How does a binder cover exposed aromatic side chains while also satisfying the polar and charged groups beside them? That is the problem at this site on a winged helix-turn-helix domain-containing protein from Nitrospira sp., where a tryptophan and a phenylalanine share a helix with an asparagine, an aspartate and an arginine.

Target sequence: MLRTDALESAIRQELARVGTCTLEELNERVPYYSWNQVFSAVDRLSRAGTVTLQRPDSSDYILSLAPR

Starting nanobody (VHH): QVQLQESGGGLVQAGGSLRLSCAASGRTSSISIVGWFRQAPGKEREFVATIVWRGVLTYYTDSVKGRFTISRDNAKNTVYLQMNSLKPDDTAVYYCAAVTPDGDGRPTPSGFQYWGQGTQVTVSS

A model of the two together, with the target as the first chain:
């Protein structure tokens, strides 16, 4: 639970800093988390309306913060 | 303990479609992500598609993008792979796999913990 909150906060902070990045780039920027953790966290953030995903038909997503 | 059972394989003509099912049982609340893998004769098992178990995010290998769709049923314990525009190169045994939150889950066979027995898909030219 605390680790999940920390990861989601780290993702939001990274996207605020860089604007956009790919899912692969995001995994590199949070190196203490597994692919599973990052993929699941991105799913939660997207469903919550915090993160926007583009290129859903691609092998890699482009992520950005959603307008709020 | 998680058990996975694939079904829906068969023989199909090139250009045809098949829908594979993966029914999960056991401690299904502990599943984090589910994926489909495939293994053609003489080749290594390769990643096809993955989905967050209780979510919507999907990820596909490039060779199936636009042709295959991974999804979940409202029943919640079944994951599907809809395969359209099938090619002879798609011929393989298809495996369902799952990982718990403690597993790696990267889109390789080593990233997944639980495996089904496989279902054969044969695409004739």
């Amino acid at each position: 639970m605390l680790r999940t909150d920390a990861l989601e906060s780290a993702i939001r902070q990274e996207l605020a800093r860089v604007g956009t990045c790919t899912l692969e780039e995001l995994n590199e920027r949070v190196p203490y988390y597994s692919w599973n953790q990052v993929f699941s966290a991105v799913d939660r953030l997207s469903r919550a309306g915090t993160v926007t995903l583009q290129r859903p038909d691609s092998s890699d997503y482009i992520l950005s913060l959603a307008p709020r | 303990q998680v058990q996975l059972q694939e079904s829906g394989g068969g023989l199909v003509q090139a250009g045809g479609s098949l829908r594979l099912s993966c029914a999960a049982s056991g401690r299904t609340s502990s599943i984090s992500i589910v994926g489909w893998f495939r293994q053609a004769p003489g080749k290594e098992r390769e990643f096809v598609a993955t989905i967050v178990w209780r979510g919507v995010l999907t990820y596909y290998t490039d060779s199936v993008k636009g042709r295959f769709t991974i999804s979940r049923d409202n029943a919640k314990n079944t994951v599907y792979l809809q395969m359209n525009s099938l090619k002879p190169d798609d011929t393989a045994v298809y495996y369902c796999a799952a990982v718990t939150p403690d597993g790696d889950g990267r889109p390789t066979p080593s990233g997944f913990q639980y495996w089904g027995q496989g279902t054969q898909v044969t695409v004739s030219s």

All structures and binding outcomes here are computed, not measured. Numbering is sequential along each chain, with no antibody scheme, and every mutation is in the binder. Its three binding loops, CDR1, CDR2 and CDR3, all touch the target.

Q: In CDR3, Gly105 grazes target Trp35 and Asn36, and Pro107 rests against that tryptophan. What do Gly105Phe and Pro107Ser do?

A: Computed binding goes down, so the start remains the running best. Phe105 only brushes target Ser34, and Ser107 has no stable partner. Despite new contacts elsewhere, binder Ser32 and Thr100 lose hydrogen bonds to target Asn36. Replacing a flexible glycine and a rigid proline may reshape the loop.

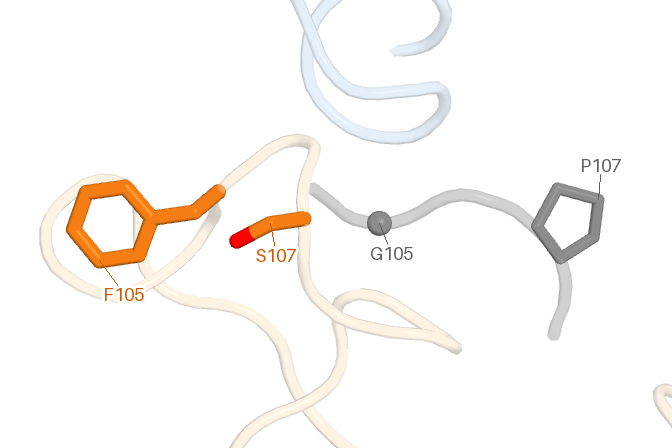
Gly105Phe and Pro107Ser are overlaid with old side chains in gray and new ones in orange; target residues, blue in close-ups, are too distant to appear here. Here and below, any dashes link polar atoms that lie close in one sampled model; some don't hold up in repeat predictions, and the text doesn't count them.

Q: Ile33 in CDR1 lies against target Trp35 and Phe39. Val56 in CDR2 touches target Arg47 and hydrogen-bonds through its backbone to target Asp43. How do Ile33Leu and Val56Ile fare?

A: The pair is predicted to be beneficial, and both enter the running best. Leu33 keeps the aromatic contacts and adds target Asn36, while Ile56 retains valine's partners. Leucine branches farther from the backbone and may fit the helix better, though either mutation could be responsible.

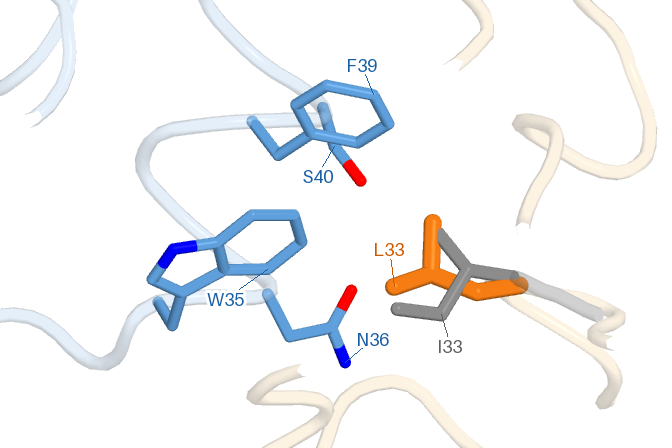
Ile33Leu is shown with target Trp35, Asn36, Phe39 and Ser40.

Q: Binder Leu33 now meets target Trp35, Asn36 and Phe39, and binder Ile56 meets target Asp43 and Arg47. What follows from Leu33Phe and Ile56Leu?

A: Computed binding goes down sharply. Both positions keep their partners, but binder Thr50 loses target Phe39, and binder Tyr59 loses target Leu23 and Trp35. The larger ring may push its neighbours off the surface.

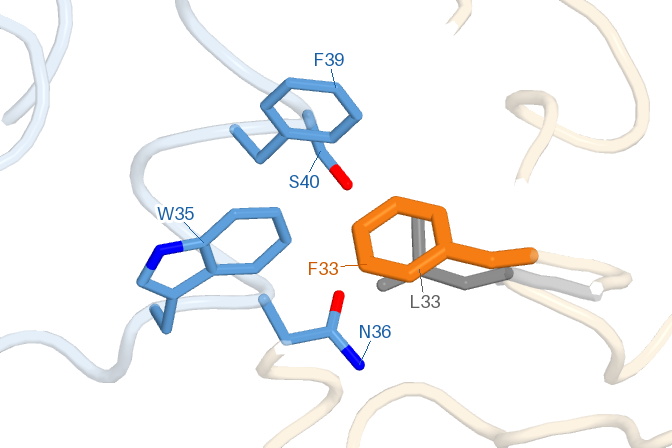
Leu33Phe appears beside target Trp35, Asn36, Phe39 and Ser40.

Q: What if Leu33Phe and Ile56Leu come with Pro107Thr, replacing the CDR3 proline that touches target Trp35?

A: This mutant is predicted to be strongly deleterious relative to the running best. No reliable bound arrangement emerges, so contacts cannot explain the result. Threonine does not rescue the other two mutations.

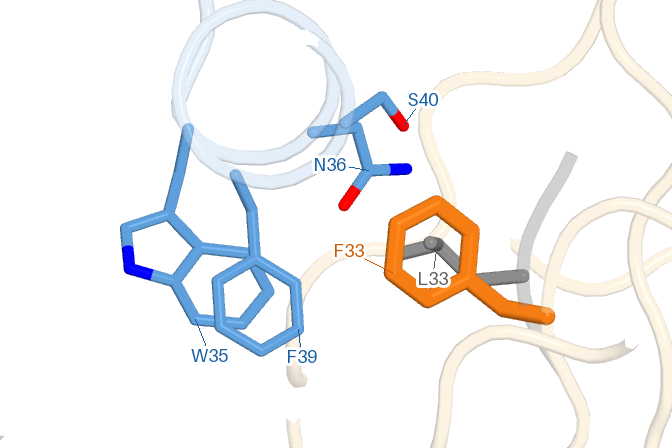
This mutant's Leu33Phe is drawn with target Trp35, Asn36, Phe39 and Ser40.

Q: Ser32 in CDR1 hydrogen-bonds to target Asn36 and Ser40, while Gly55 in CDR2 skims target Asp43 and Arg47. What is the effect of Ser32Asn and Gly55Lys?

A: Computed binding goes far down. Asn32 still bonds to both partners, and Lys55 reaches target Asp43 but puts its positive charge near target Arg47. New polar contacts form elsewhere, yet binder Ile56 loses its bond to Asp43 and binder Leu33 leaves target Trp35. Repulsion or crowding may displace CDR2.

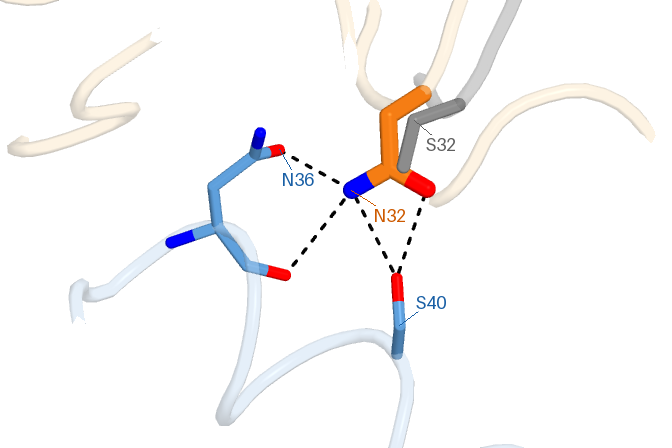
Ser32Asn is shown with target Asn36 and Ser40.

Q: Ile56 in CDR2 contacts target Asp43 and Arg47, and Gly105 in CDR3 lightly touches target Trp35 and Asn36. How do Ile56Trp and Gly105Ala compare with the running best?

A: They are predicted to be highly deleterious. Their own contacts persist, but binder Pro101 and Asp104 lose backbone hydrogen bonds to target Asn36. Even a methyl group may restrict the CDR3 turn, or the bulky tryptophan may shift the binder.

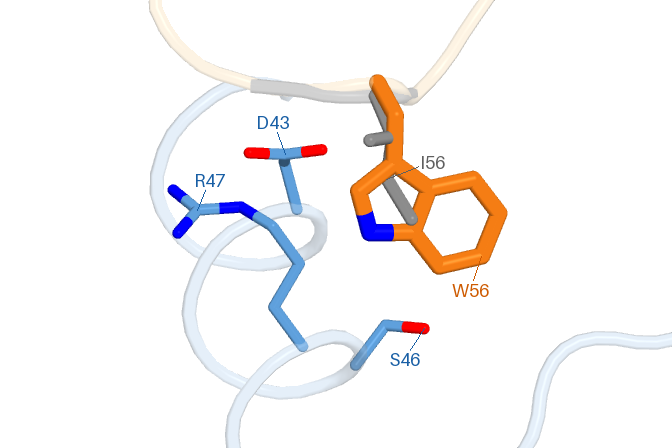
Ile56Trp appears with target Asp43, Ser46 and Arg47.

Q: In CDR2, Ile56 touches target Arg47, and Leu57 nestles among target Phe39, Val42, Asp43, Leu53 and Tyr61. Asp102 in CDR3 grazes target Met1. What comes of Ile56Lys, Leu57Phe and Asp102Asn?

A: Computed binding goes down steeply. Phe57 adds target Leu23, Lys56 keeps the old partners and Asn102 brushes target Asn36, but binder Leu33 loses target Trp35. The ring may overfill its niche, or lysine may be a poor neighbour for arginine.

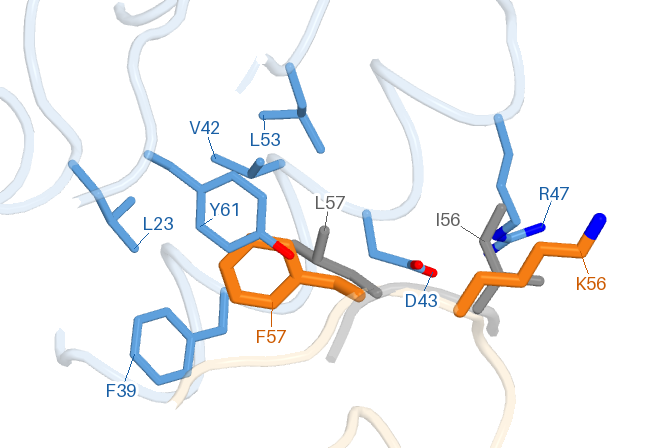
Leu57Phe and Ile56Lys are drawn with target Leu23, Phe39, Val42, Asp43, Arg47, Leu53 and Tyr61.

Q: Within CDR2, Thr50 touches target Trp35 and Phe39, Val52 touches target Phe39 and Asp43, and Gly55 skims target Asp43 and Arg47. What do Thr50Leu, Val52Thr and Gly55Arg do?

A: The combination is predicted to be strongly deleterious. Leu50 and Thr52 retain only target Phe39, and Arg55 finds no lasting partner. Binder Thr58 loses its backbone bond to target Tyr61, and binder Leu33 leaves target Trp35. A new salt bridge from framework Lys65 to target Asp60 apparently cannot offset the poorer fit.

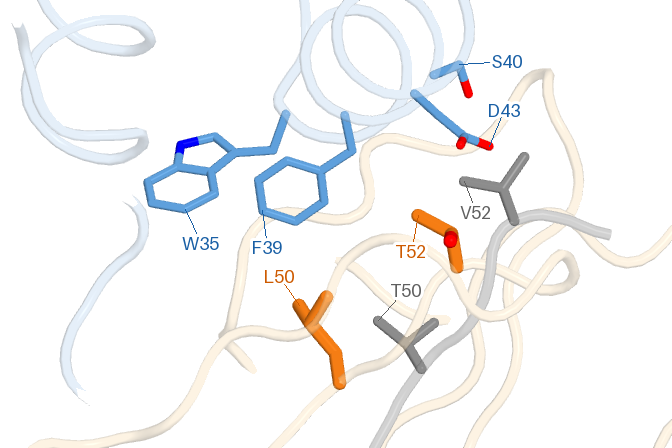
Val52Thr and Thr50Leu appear with target Trp35, Phe39, Ser40 and Asp43.

Q: Binder Ser32 bonds to target Asn36 and Ser40. In CDR3, Asp102 grazes target Met1 and Pro107 leans on target Trp35. How do Ser32Lys, Asp102Asn and Pro107Leu fare?

A: Computed binding goes down a long way, and the binder cannot be placed with confidence. Lysine may be too long to replace serine's hydrogen bonds, and losing proline may loosen CDR3, but there are no dependable contacts to check.

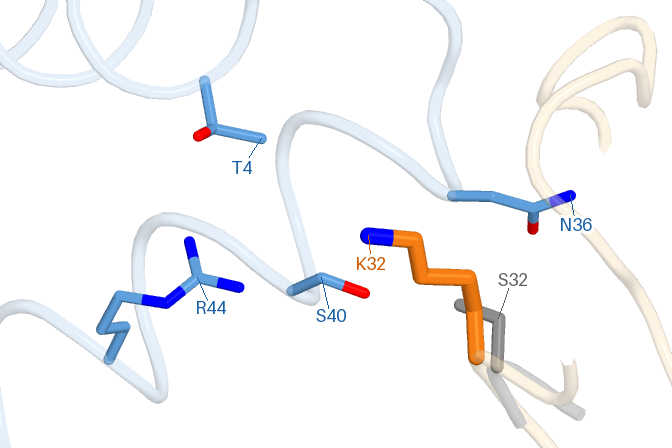
Ser32Lys is shown with target Thr4, Asn36, Ser40 and Arg44.

Q: In CDR2, Thr50 and Leu57 both contact target Phe39, while Asp104 in CDR3 bonds backbone to backbone with target Asn36. What happens with Thr50Lys, Leu57Ser and Asp104Phe?

A: The mutant is predicted to be severely deleterious, with no trustworthy model of the complex. Burying a charge and removing leucine's broad nonpolar surface are both plausible costs.

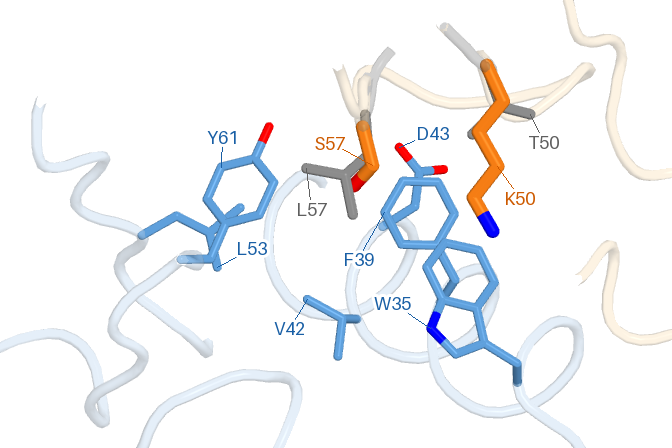
Leu57Ser and Thr50Lys are overlaid beside target Trp35, Phe39, Val42, Asp43, Leu53 and Tyr61.

Q: Binder Thr50 touches target Trp35 and Phe39. The backbones of Thr58 in CDR2 and Gly103 in CDR3 bond to target Tyr61 and Asn36, respectively. What about Thr50Ser, Thr58Arg and Gly103Ile?

A: Computed binding goes down greatly. Both backbone bonds survive, but Ser50 scarcely reaches target Phe39, binder Leu33 loses target Trp35, and binder Tyr59 loses target Tyr61. Threonine's methyl group may help fill the space beside the aromatic pair.

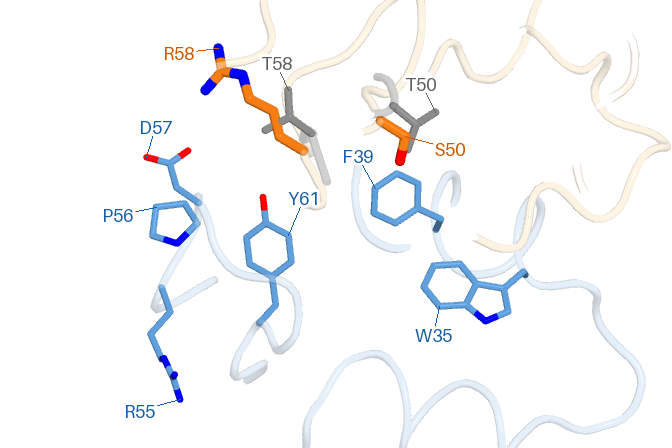
Thr58Arg and Thr50Ser appear with target Trp35, Phe39, Arg55, Pro56, Asp57 and Tyr61.

Q: Gly55 in CDR2 skims target Asp43 and Arg47, and Arg106 in CDR3 lies against target Trp35. What results from Gly55His and Arg106Phe?

A: The pair is predicted to be highly deleterious, and the bound geometry is uncertain. Arginine can interact favorably with a tryptophan ring, so its loss may matter, as may added bulk in the CDR2 turn.

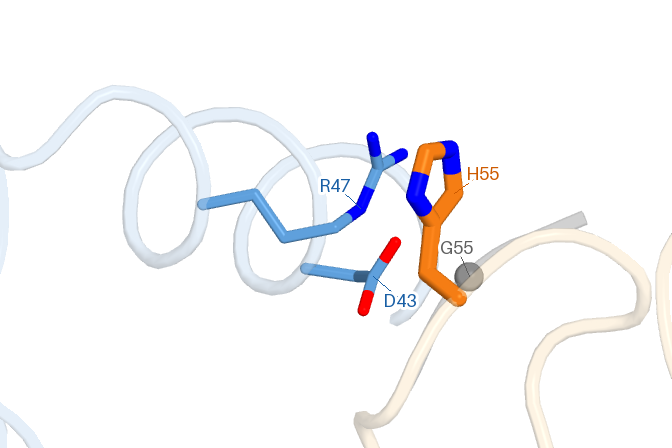
Gly55His is overlaid beside target Asp43 and Arg47.

Q: Arg54 in CDR2 just reaches target Arg47, while Thr108 and Gln113 in CDR3 have no consistent target contact. What do Arg54Ile, Thr108Val and Gln113Glu do?

A: Computed binding goes up, and all three join the running best. The backbone of Ile54 hydrogen-bonds to target Arg47, while Val108 and Glu113 stay off the interface. Removing a positive charge near that arginine may let the loop settle, although no mutant tests this alone.

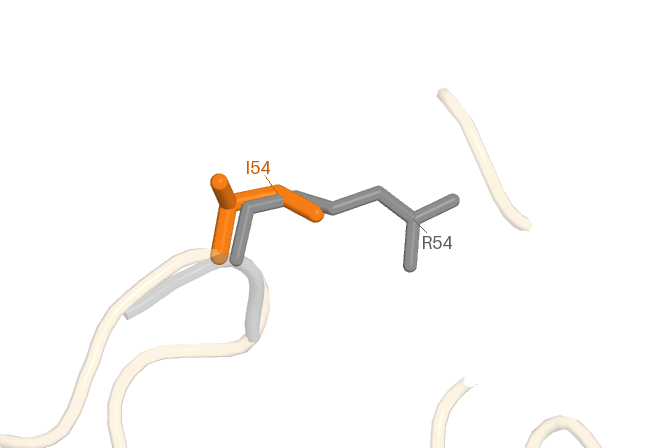
Arg54Ile is shown, with no target residue near enough to be drawn.

Q: Binder Leu33 covers target Trp35, Asn36 and Phe39, binder Val52 touches target Phe39 and Asp43, and binder Asp104 bonds to the backbone of target Asn36. How do Leu33Val, Val52Ile and Asp104Tyr fare?

A: They are predicted to be strongly deleterious, and no convincing complex forms in the model. Shortening one side chain and lengthening another may spoil the fit around target Phe39, or tyrosine may disturb CDR3.

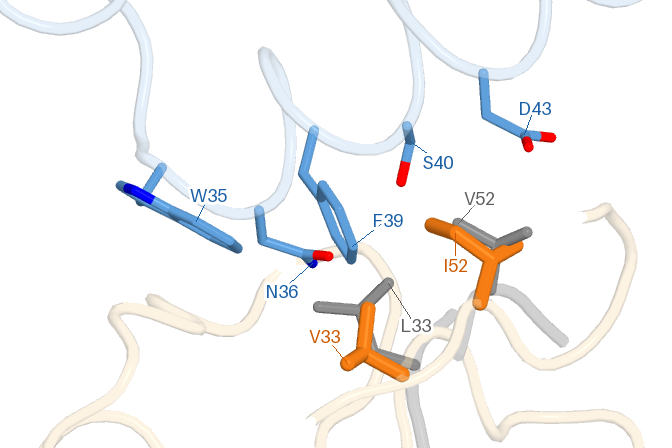
Val52Ile and Leu33Val appear with target Trp35, Asn36, Phe39, Ser40 and Asp43.

Q: Binder Gly55 grazes target Asp43 and Arg47, and the backbone of binder Gly103 bonds to target Asn36. What is the effect of Gly55Lys and Gly103Asp?

A: Computed binding goes down heavily, leaving the binder's placement unresolved. Glycine allows backbone angles that other residues resist, so either loop could be strained.

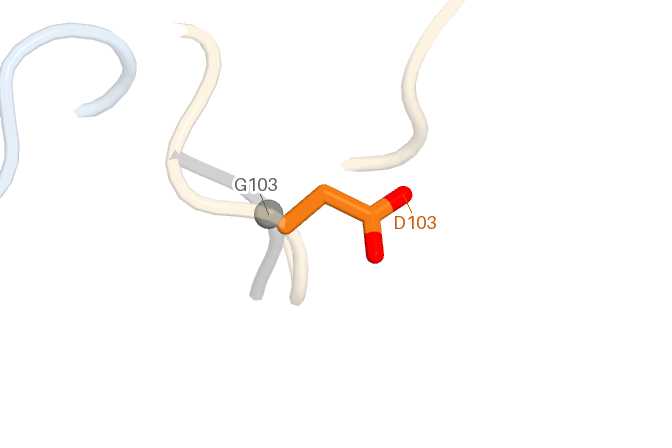
Gly103Asp is shown, with no target residue close enough to appear.

Q: Binder Gly55 and Ile56 sit by target Asp43 and Arg47, and binder Gly105 brushes target Trp35 and Asn36. What follows from Gly55Lys, Ile56Val and Gly105Ser?

A: This mutant is predicted to be severely deleterious and yields no reliable contacts. Valine at position 56 fits the starting interface, so suspicion falls more on the glycine replacements.

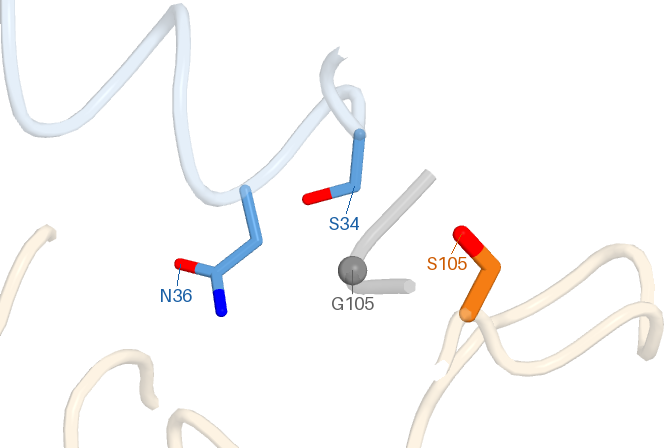
Gly105Ser is overlaid beside target Ser34 and Asn36.

The overall best design carries Ile33Leu, Arg54Ile, Val56Ile, Thr108Val and Gln113Glu. Its computed binding is far above that of the start, and its interface is modelled with confidence.

Final sequence: QVQLQESGGGLVQAGGSLRLSCAASGRTSSISLVGWFRQAPGKEREFVATIVWIGILTYYTDSVKGRFTISRDNAKNTVYLQMNSLKPDDTAVYYCAAVTPDGDGRPVPSGFEYWGQGTQVTVSS

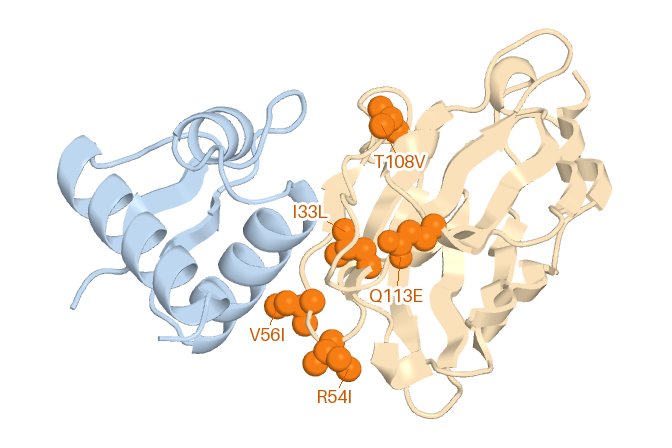
The final complex has the target in pale blue and the binder in pale orange, with side chains that differ from the start as orange spheres.

The predictions favor a close fit around target Trp35 and Phe39. The binder supplies this with modest side chains at Leu33, Thr50, Val52 and Leu57, the ring of Tyr59, and Arg106 and Pro107 against the tryptophan. Target Asn36 is held by the binder's small, polar Ser32 and the CDR3 backbone at Thr100, Pro101, Gly103 and Asp104. The CDR2 backbone bonds to target Asp43, Arg47 and Tyr61, and uncharged isoleucines are favored at binder positions 54 and 56.

Because mutations always come in groups, warnings about single positions are inferences. The predictions disfavor aromatic bulk at binder positions 33, 56 and 57, positive charge near target Arg47, and replacement of binder Thr50, Gly55, Gly103, Gly105 or Pro107. They favor preserving the packing around target Trp35 and the backbone hydrogen bonds over adding contacts at the rim.